# A helical minibinder against a YCII-related protein

The target is a YCII-related domain-containing protein from Actinomycetota: MKYVILIHSNPQPWGHPTTDYIPEQQALPKADSDRMTAEFEQILTEMSENGELEGGQALGDPTSARLYRWAGGKPIATDGPYAEAKEHLAGFFLINVASQERAEEIVAKFSGPGETVELRPIWEG

The starting binder has 83 residues: GREELEAEEKALEEIIATLQEIATTIYQTVAALKNLADSTGSGEIRAEANAIMKALQKILGKTPVLIHRNFKALGEVRYRLAQ

Here is the predicted structure of the unmutated complex.
Amino acid sequence: MKYVILIHSNPQPWGHPTTDYIPEQQALPKADSDRMTAEFEQILTEMSENGELEGGQALGDPTSARLYRWAGGKPIATDGPYAEAKEHLAGFFLINVASQERAEEIVAKFSGPGETVELRPIWEG
Amino acid sequence: GREELEAEEKALEEIIATLQEIATTIYQTVAALKNLADSTGSGEIRAEANAIMKALQKILGKTPVLIHRNFKALGEVRYRLAQ
């Protein structure tokens, strides 16, 4: 079963890993932060060794993005990001897992305060 | 000093770029081996493709964690450069 994991975040300044630049995560007790980092690294290792991780990318600053909208019969380009968005796509992971339960277990380990992690099934026809 | 931090920043950027290239190559190779294993009528070719996939997945198991750790290190260097 194939999914994409989408990281929606607003790190300030823009940087990776996003969690280092989010006030809610910077405010965590060190023991909690260290445990969450260890759990994330452990699940990354497990996913990779099990062939469950198939790709991913960290994305650049949304201010470097361009938005194309159809207007007057053609695409019109403007500089990004969406002015009203509170979070922006910061990165994604492509996964292939045996069950939805496994996908949800993975996403829980990717999750933390101050950002949104979305699990989305891949369209397979 | 600043010059040393700038050299460290550049080295970390190069390490991250290299690790990302290694990961991409492994993902592509594993995908190709999965296709071979699924399409072949040969049990021996399938077994060899699966064995190579397992070896590559073990190498890949370290690569995302190293990328993550080098991102953190790069962030620390950039913070110091901004002071």

The site spans the target's His16 to Tyr21, a helix carrying Thr37 to Glu49, and the loop and strand from Gly51 to Ala58. The binder meets it mainly through its second helix.

All structures and mutation effects here are computed, not measured. Each design is made from and compared with the template, the best design so far, which is initially the starting binder.

## Around target Pro17 and Asp20

Against the target, the Lys72Pro variant is predicted to perform worse than the template. Proline still touches target Pro17 but gives up lysine's salt bridge to Asp20, and probably strains the helix. Binder His68 also loses its hydrogen bond to target Glu41.

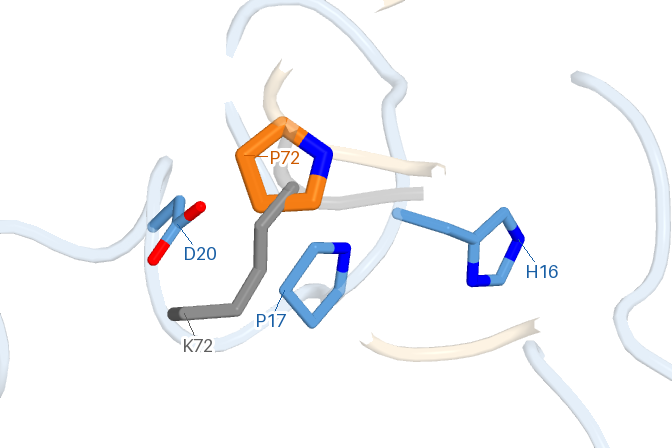
Lys72Pro, with the old side chain gray, the new one orange, and target His16, Pro17 and Asp20 blue. These views use one predicted model apiece and draw its polar contacts as dashes; the description keeps to bonds found in a majority of the models.

Next to the template, Tyr27Thr/His68Glu is expected to bind far worse. Binder Tyr27 normally covers target Leu53, Glu54 and Gly55, while His68 meets Pro17, Phe40 and Glu41. The variant cannot be placed reliably; lost aromatic packing and repulsion from Glu41 are both plausible causes.

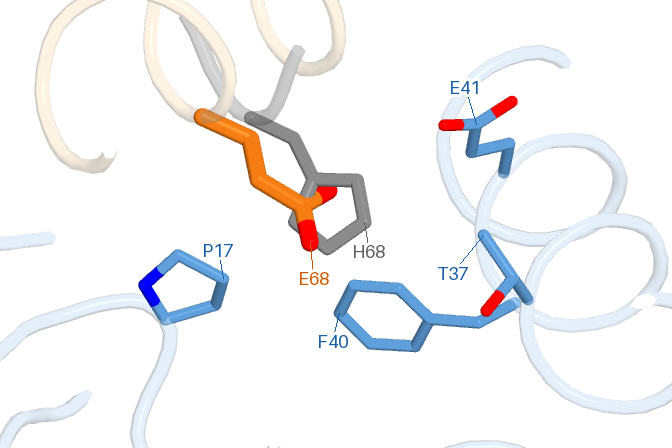
His68Glu beside target Pro17, Thr37, Phe40 and Glu41.

Under Lys72His, predicted affinity hardly moves, and the template stays. Histidine rests on target Pro17 and replaces the Asp20 salt bridge with a hydrogen bond, apparently an adequate substitute. The bond between binder His68 and target Glu41 disappears again, suggesting that it is dispensable.

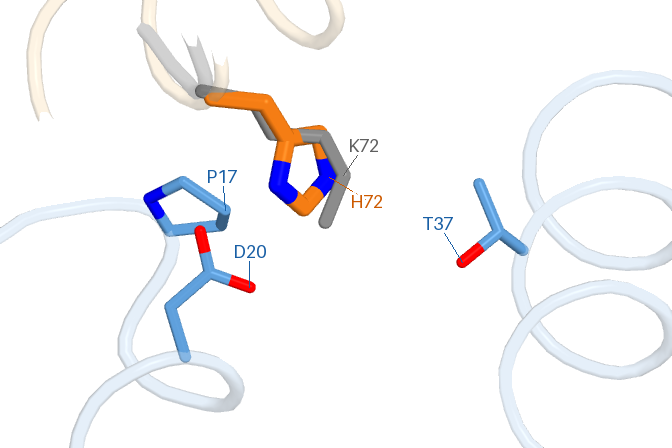
Lys72His beside target Pro17, Asp20 and Thr37.

The Phe71Leu/Gly75Gln design performs far worse than the template in the prediction. Originally, Phe71 lies against target His16 and Ala58, and Gly75 grazes Tyr21. Without a dependable structure, removal of the ring and added bulk at 75 both remain suspects.

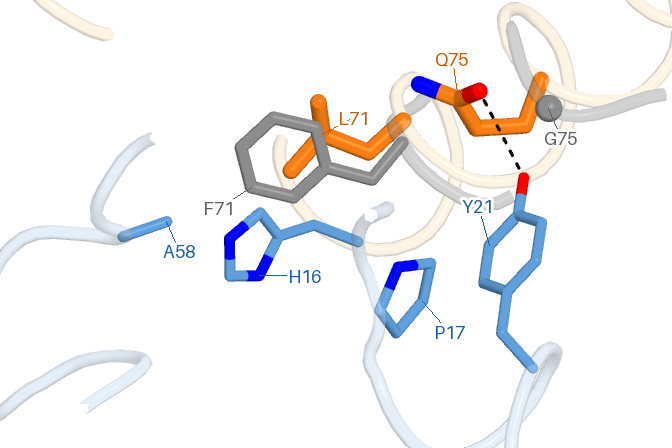
Phe71Leu/Gly75Gln with target His16, Pro17, Tyr21 and Ala58.

## The target strand and the rim of the site

Compared with the template, Tyr27Ser/Phe71His is modelled as binding worse. Serine loses tyrosine's hold on target Leu53 to Gly55, while histidine leaves Ala58 and only brushes His16 and Pro17. Binder Gln57 also leaves target Glu49 and Gly51. Either mutation could drive this loosening.

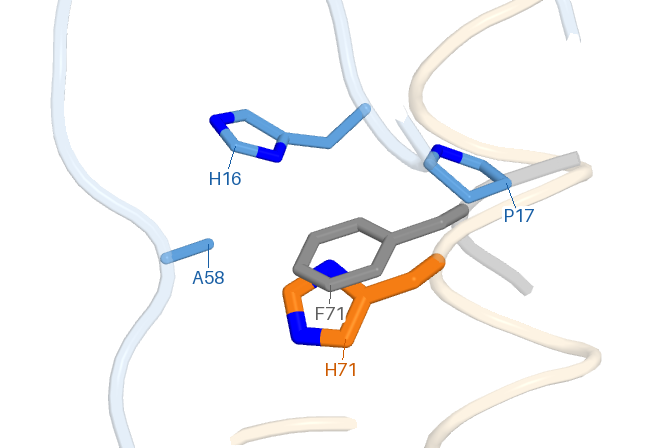
Phe71His with target His16, Pro17 and Ala58.

With Lys34Leu/Gly61Thr, computed affinity drops steeply. Leucine cannot keep lysine's salt bridge to target Glu54, and threonine may crowd target Thr45, Ser48 and Glu49, which glycine only skims. No trustworthy arrangement emerges to test either idea.

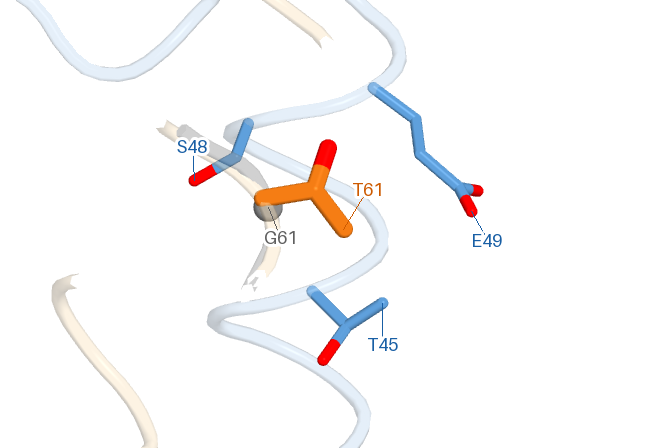
Gly61Thr facing target Thr45, Ser48 and Glu49.

Gly75Leu is predicted to perform far worse than the template. Glycine sits just within reach of target Tyr21, and leucine leaves the binder's placement uncertain. Its long, forked side chain may fit poorly in this template.

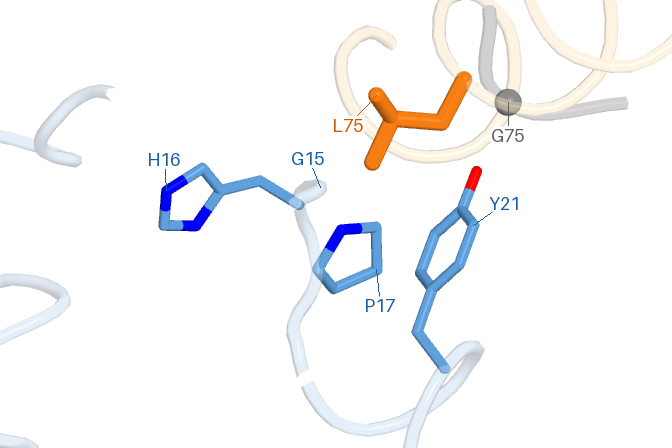
Gly75Leu near target Gly15, His16, Pro17 and Tyr21.

Next to the template, Tyr27Arg is expected to bind worse. Arginine loses target Leu53 and scarcely reaches Glu54 and Gly55, and binder Gln57 again loses its contacts. Even beside a glutamate, a broad ring seems more useful than a positive charge.

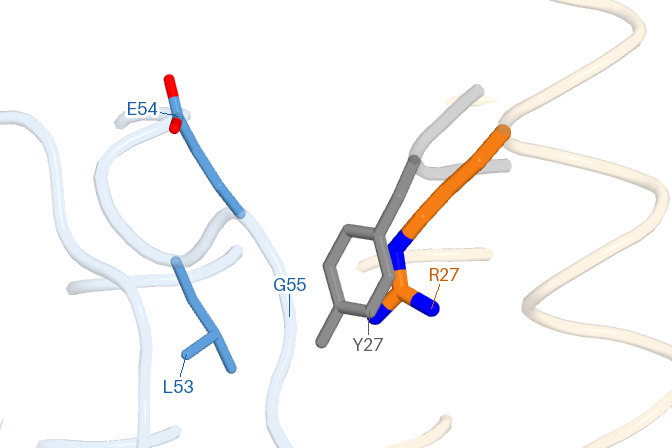
Tyr27Arg over target Leu53, Glu54 and Gly55.

## Along the target helix

Under Gln57Arg/Arg69Met, predicted affinity falls. Arg57 preserves glutamine's packing against target Glu49 and Gly51, whereas Met69 loses the salt bridge and most of the contact with Glu41. That points toward position 69, although neither mutation is tested alone.

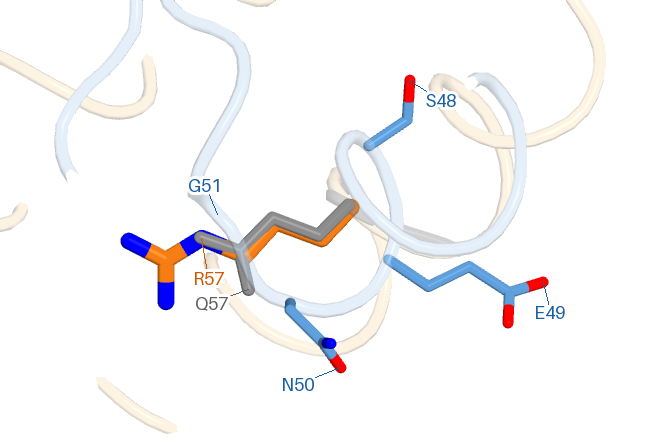
Gln57Arg beside target Ser48, Glu49, Asn50 and Gly51.

Against the target, Arg69Asn/Lys72Trp is computed to fare far worse than the template. The complex is too uncertain to read, but neither new residue is charged, so the salt bridges to target Glu41 and Asp20 cannot survive. Their joint loss is a likely cause.

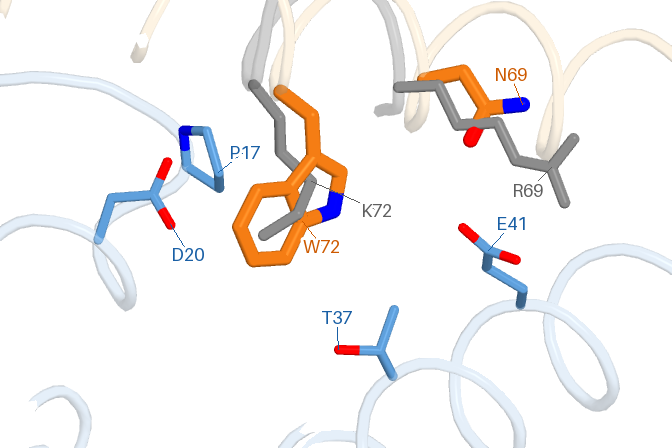
Arg69Asn/Lys72Trp with target Pro17, Asp20, Thr37 and Glu41.

Lys58Ile/His68Phe is predicted to bind better than the template, and both mutations carry forward. Phe68 keeps histidine's contacts with target Pro17 and Phe40, adds Thr37, and packs against Glu41 instead of hydrogen bonding to it. A nonpolar ring seems to suit this patch. Ile58 finds no lasting partner, where lysine grazed target Glu49.

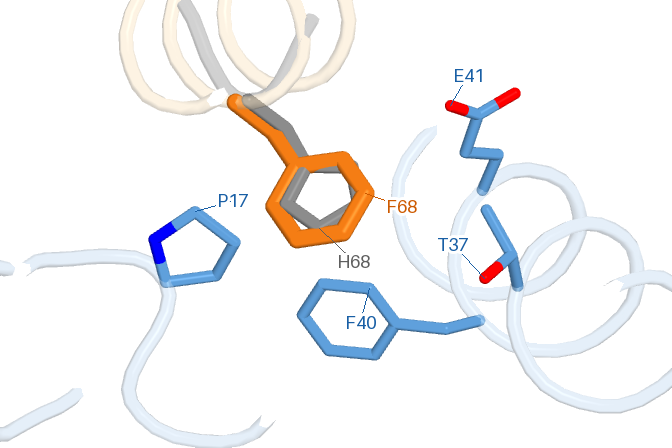
His68Phe among target Pro17, Thr37, Phe40 and Glu41.

Under Pro64Leu, modelled affinity rises, and this design becomes the template. Proline touches target Leu44 and Leu53, leucine only Leu53, and binder Lys34 loses its salt bridge to target Glu54. The contacts therefore do not explain the gain. Leucine may instead steady the helix by restoring the backbone hydrogen bond donor that proline lacks.

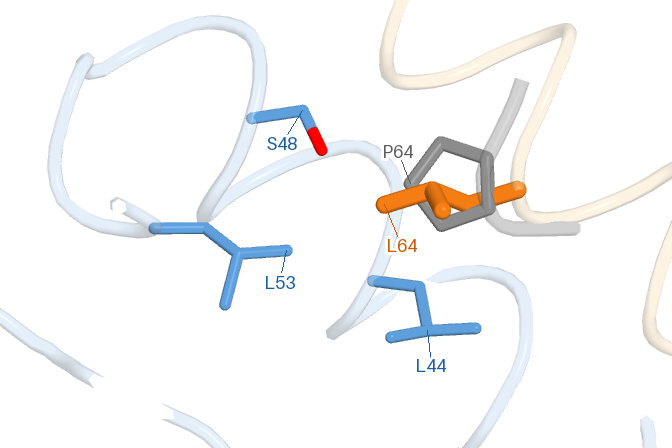
Pro64Leu near target Leu44, Ser48 and Leu53.

The reversion Ile58Lys performs on par with the template in the prediction, so Ile58 stays. In this background, either residue lies against target Glu49. This indifference suggests that Phe68 supplies the benefit of Lys58Ile/His68Phe.

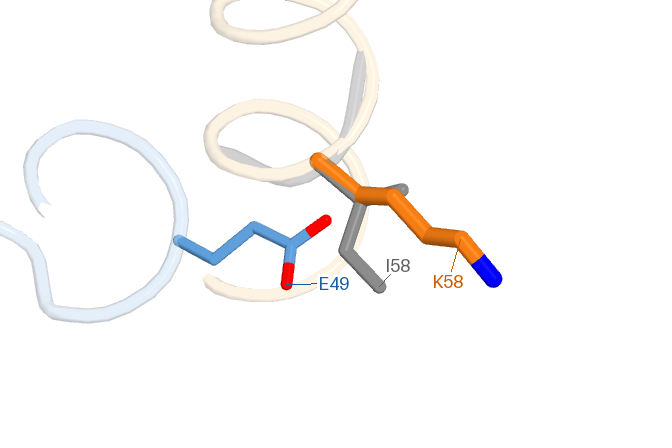
Ile58Lys beside target Glu49.

## The binder's aromatic residues and their neighbours

Next to the template, Phe71Leu is expected to bind worse. Leucine retains target His16 but loses Ala58. Being hydrophobic seems insufficient here, since the smaller side chain does not span both partners.

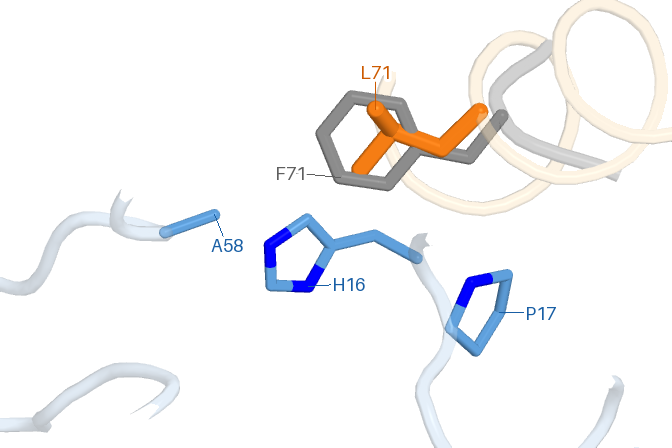
Phe71Leu with target His16, Pro17 and Ala58.

With Leu60His/Phe68His, predicted affinity falls sharply. His60 trades packing on target Ser48 for a hydrogen bond, and His68 bonds to Glu41 but loses Thr37. Binder Tyr27 and Phe71 lose target Gly55 and Ala58, respectively. The new bonds may not repay the lost packing and the cost of stripping water from polar groups.

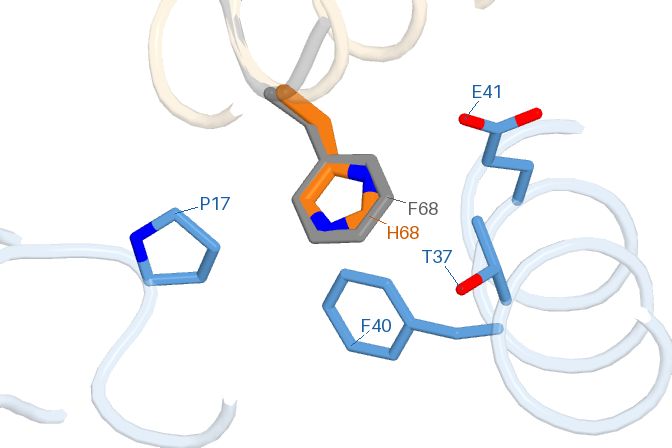
Phe68His among target Pro17, Thr37, Phe40 and Glu41.

Against the target, Gly75Val is modelled as roughly level with the template and is not kept. Where glycine grazes target Tyr21, valine packs against both Asp20 and Tyr21, without evident benefit. Its compactness may explain the contrast with leucine, but the template has also changed since that design.

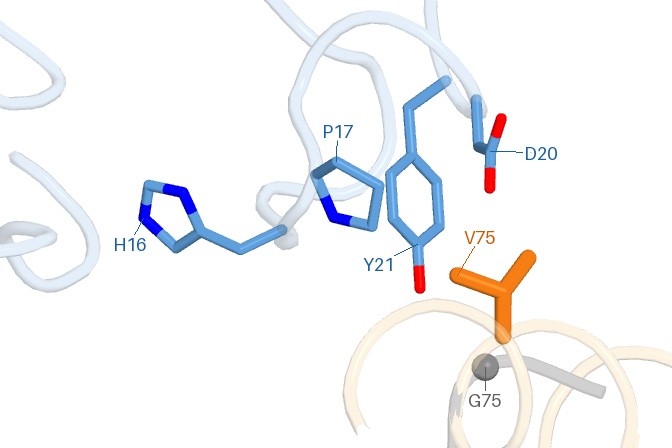
Gly75Val near target His16, Pro17, Asp20 and Tyr21.

Compared with the template, Val65Arg/Phe68Ile is predicted to bind worse. Arg65 turns valine's contact with target Glu41 into a salt bridge, but Ile68 keeps only Phe40. Binder Leu64 and Arg69 also lose packing on target Leu53 and Glu41, respectively. The added charge pair apparently cannot compensate.

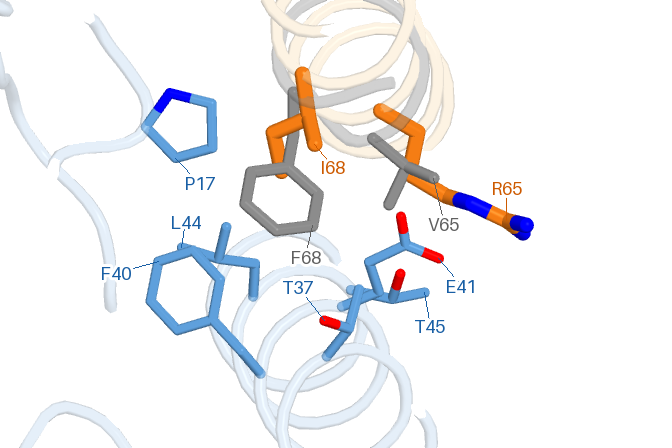
Val65Arg/Phe68Ile with target Pro17, Thr37, Phe40, Glu41, Leu44 and Thr45.

Under Tyr27Lys/Phe71Trp, computed affinity drops far below the template's. Of tyrosine's target partners, Lys27 only brushes Gly55, while Trp71 keeps His16 and Ala58. The second helix appears to shift, gaining backbone hydrogen bonds to target Ser48 as binder Leu64 moves from target Leu53 to Leu44. Losing tyrosine probably hurts, though the larger ring may contribute.

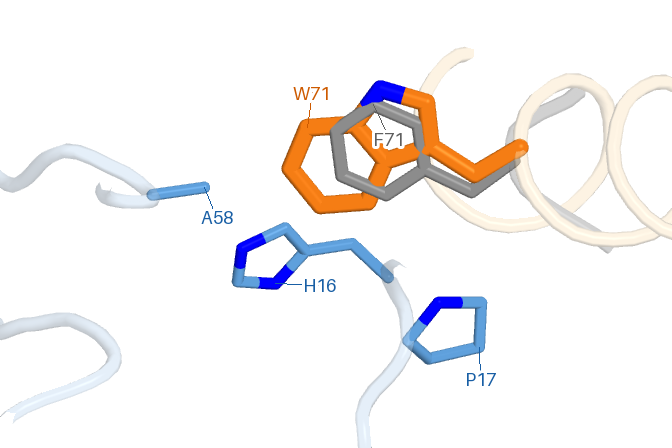
Phe71Trp with target His16, Pro17 and Ala58.

## The whole interface

The best design overall is Lys58Ile/Pro64Leu/His68Phe, predicted to bind far better than the start, with a confidently modelled interface: GREELEAEEKALEEIIATLQEIATTIYQTVAALKNLADSTGSGEIRAEANAIMKALQIILGKTLVLIFRNFKALGEVRYRLAQ

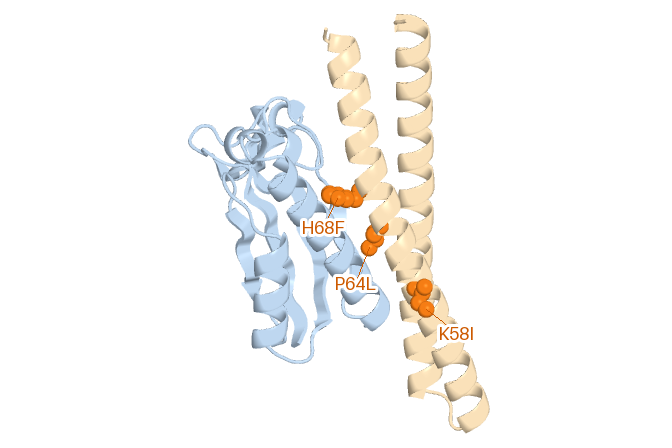
The final complex, with the target pale blue, the binder pale orange, and side chains that differ from the start as orange spheres.

The predictions favor three aromatic anchors on the binder: Tyr27 across target Leu53 to Gly55, Phe68 among Pro17, Thr37, Phe40 and Glu41, and Phe71 against His16 and Ala58. Leucine is preferred to proline at binder position 64, and Leu60 seems worth keeping, although it is changed only in a pair.

For the target's acidic residues, they favor binder Arg69 opposite Glu41, again on paired evidence, and lysine or histidine at 72 opposite Asp20. Binder position 58 accepts lysine or isoleucine. Position 75 is safest as glycine, with valine tolerated in the final background, and glycine is the cautious choice at 61.

They disfavor proline at 64 or 72, long side chains at 75, and smaller or more polar replacements for the anchors, even when these offer a new hydrogen bond.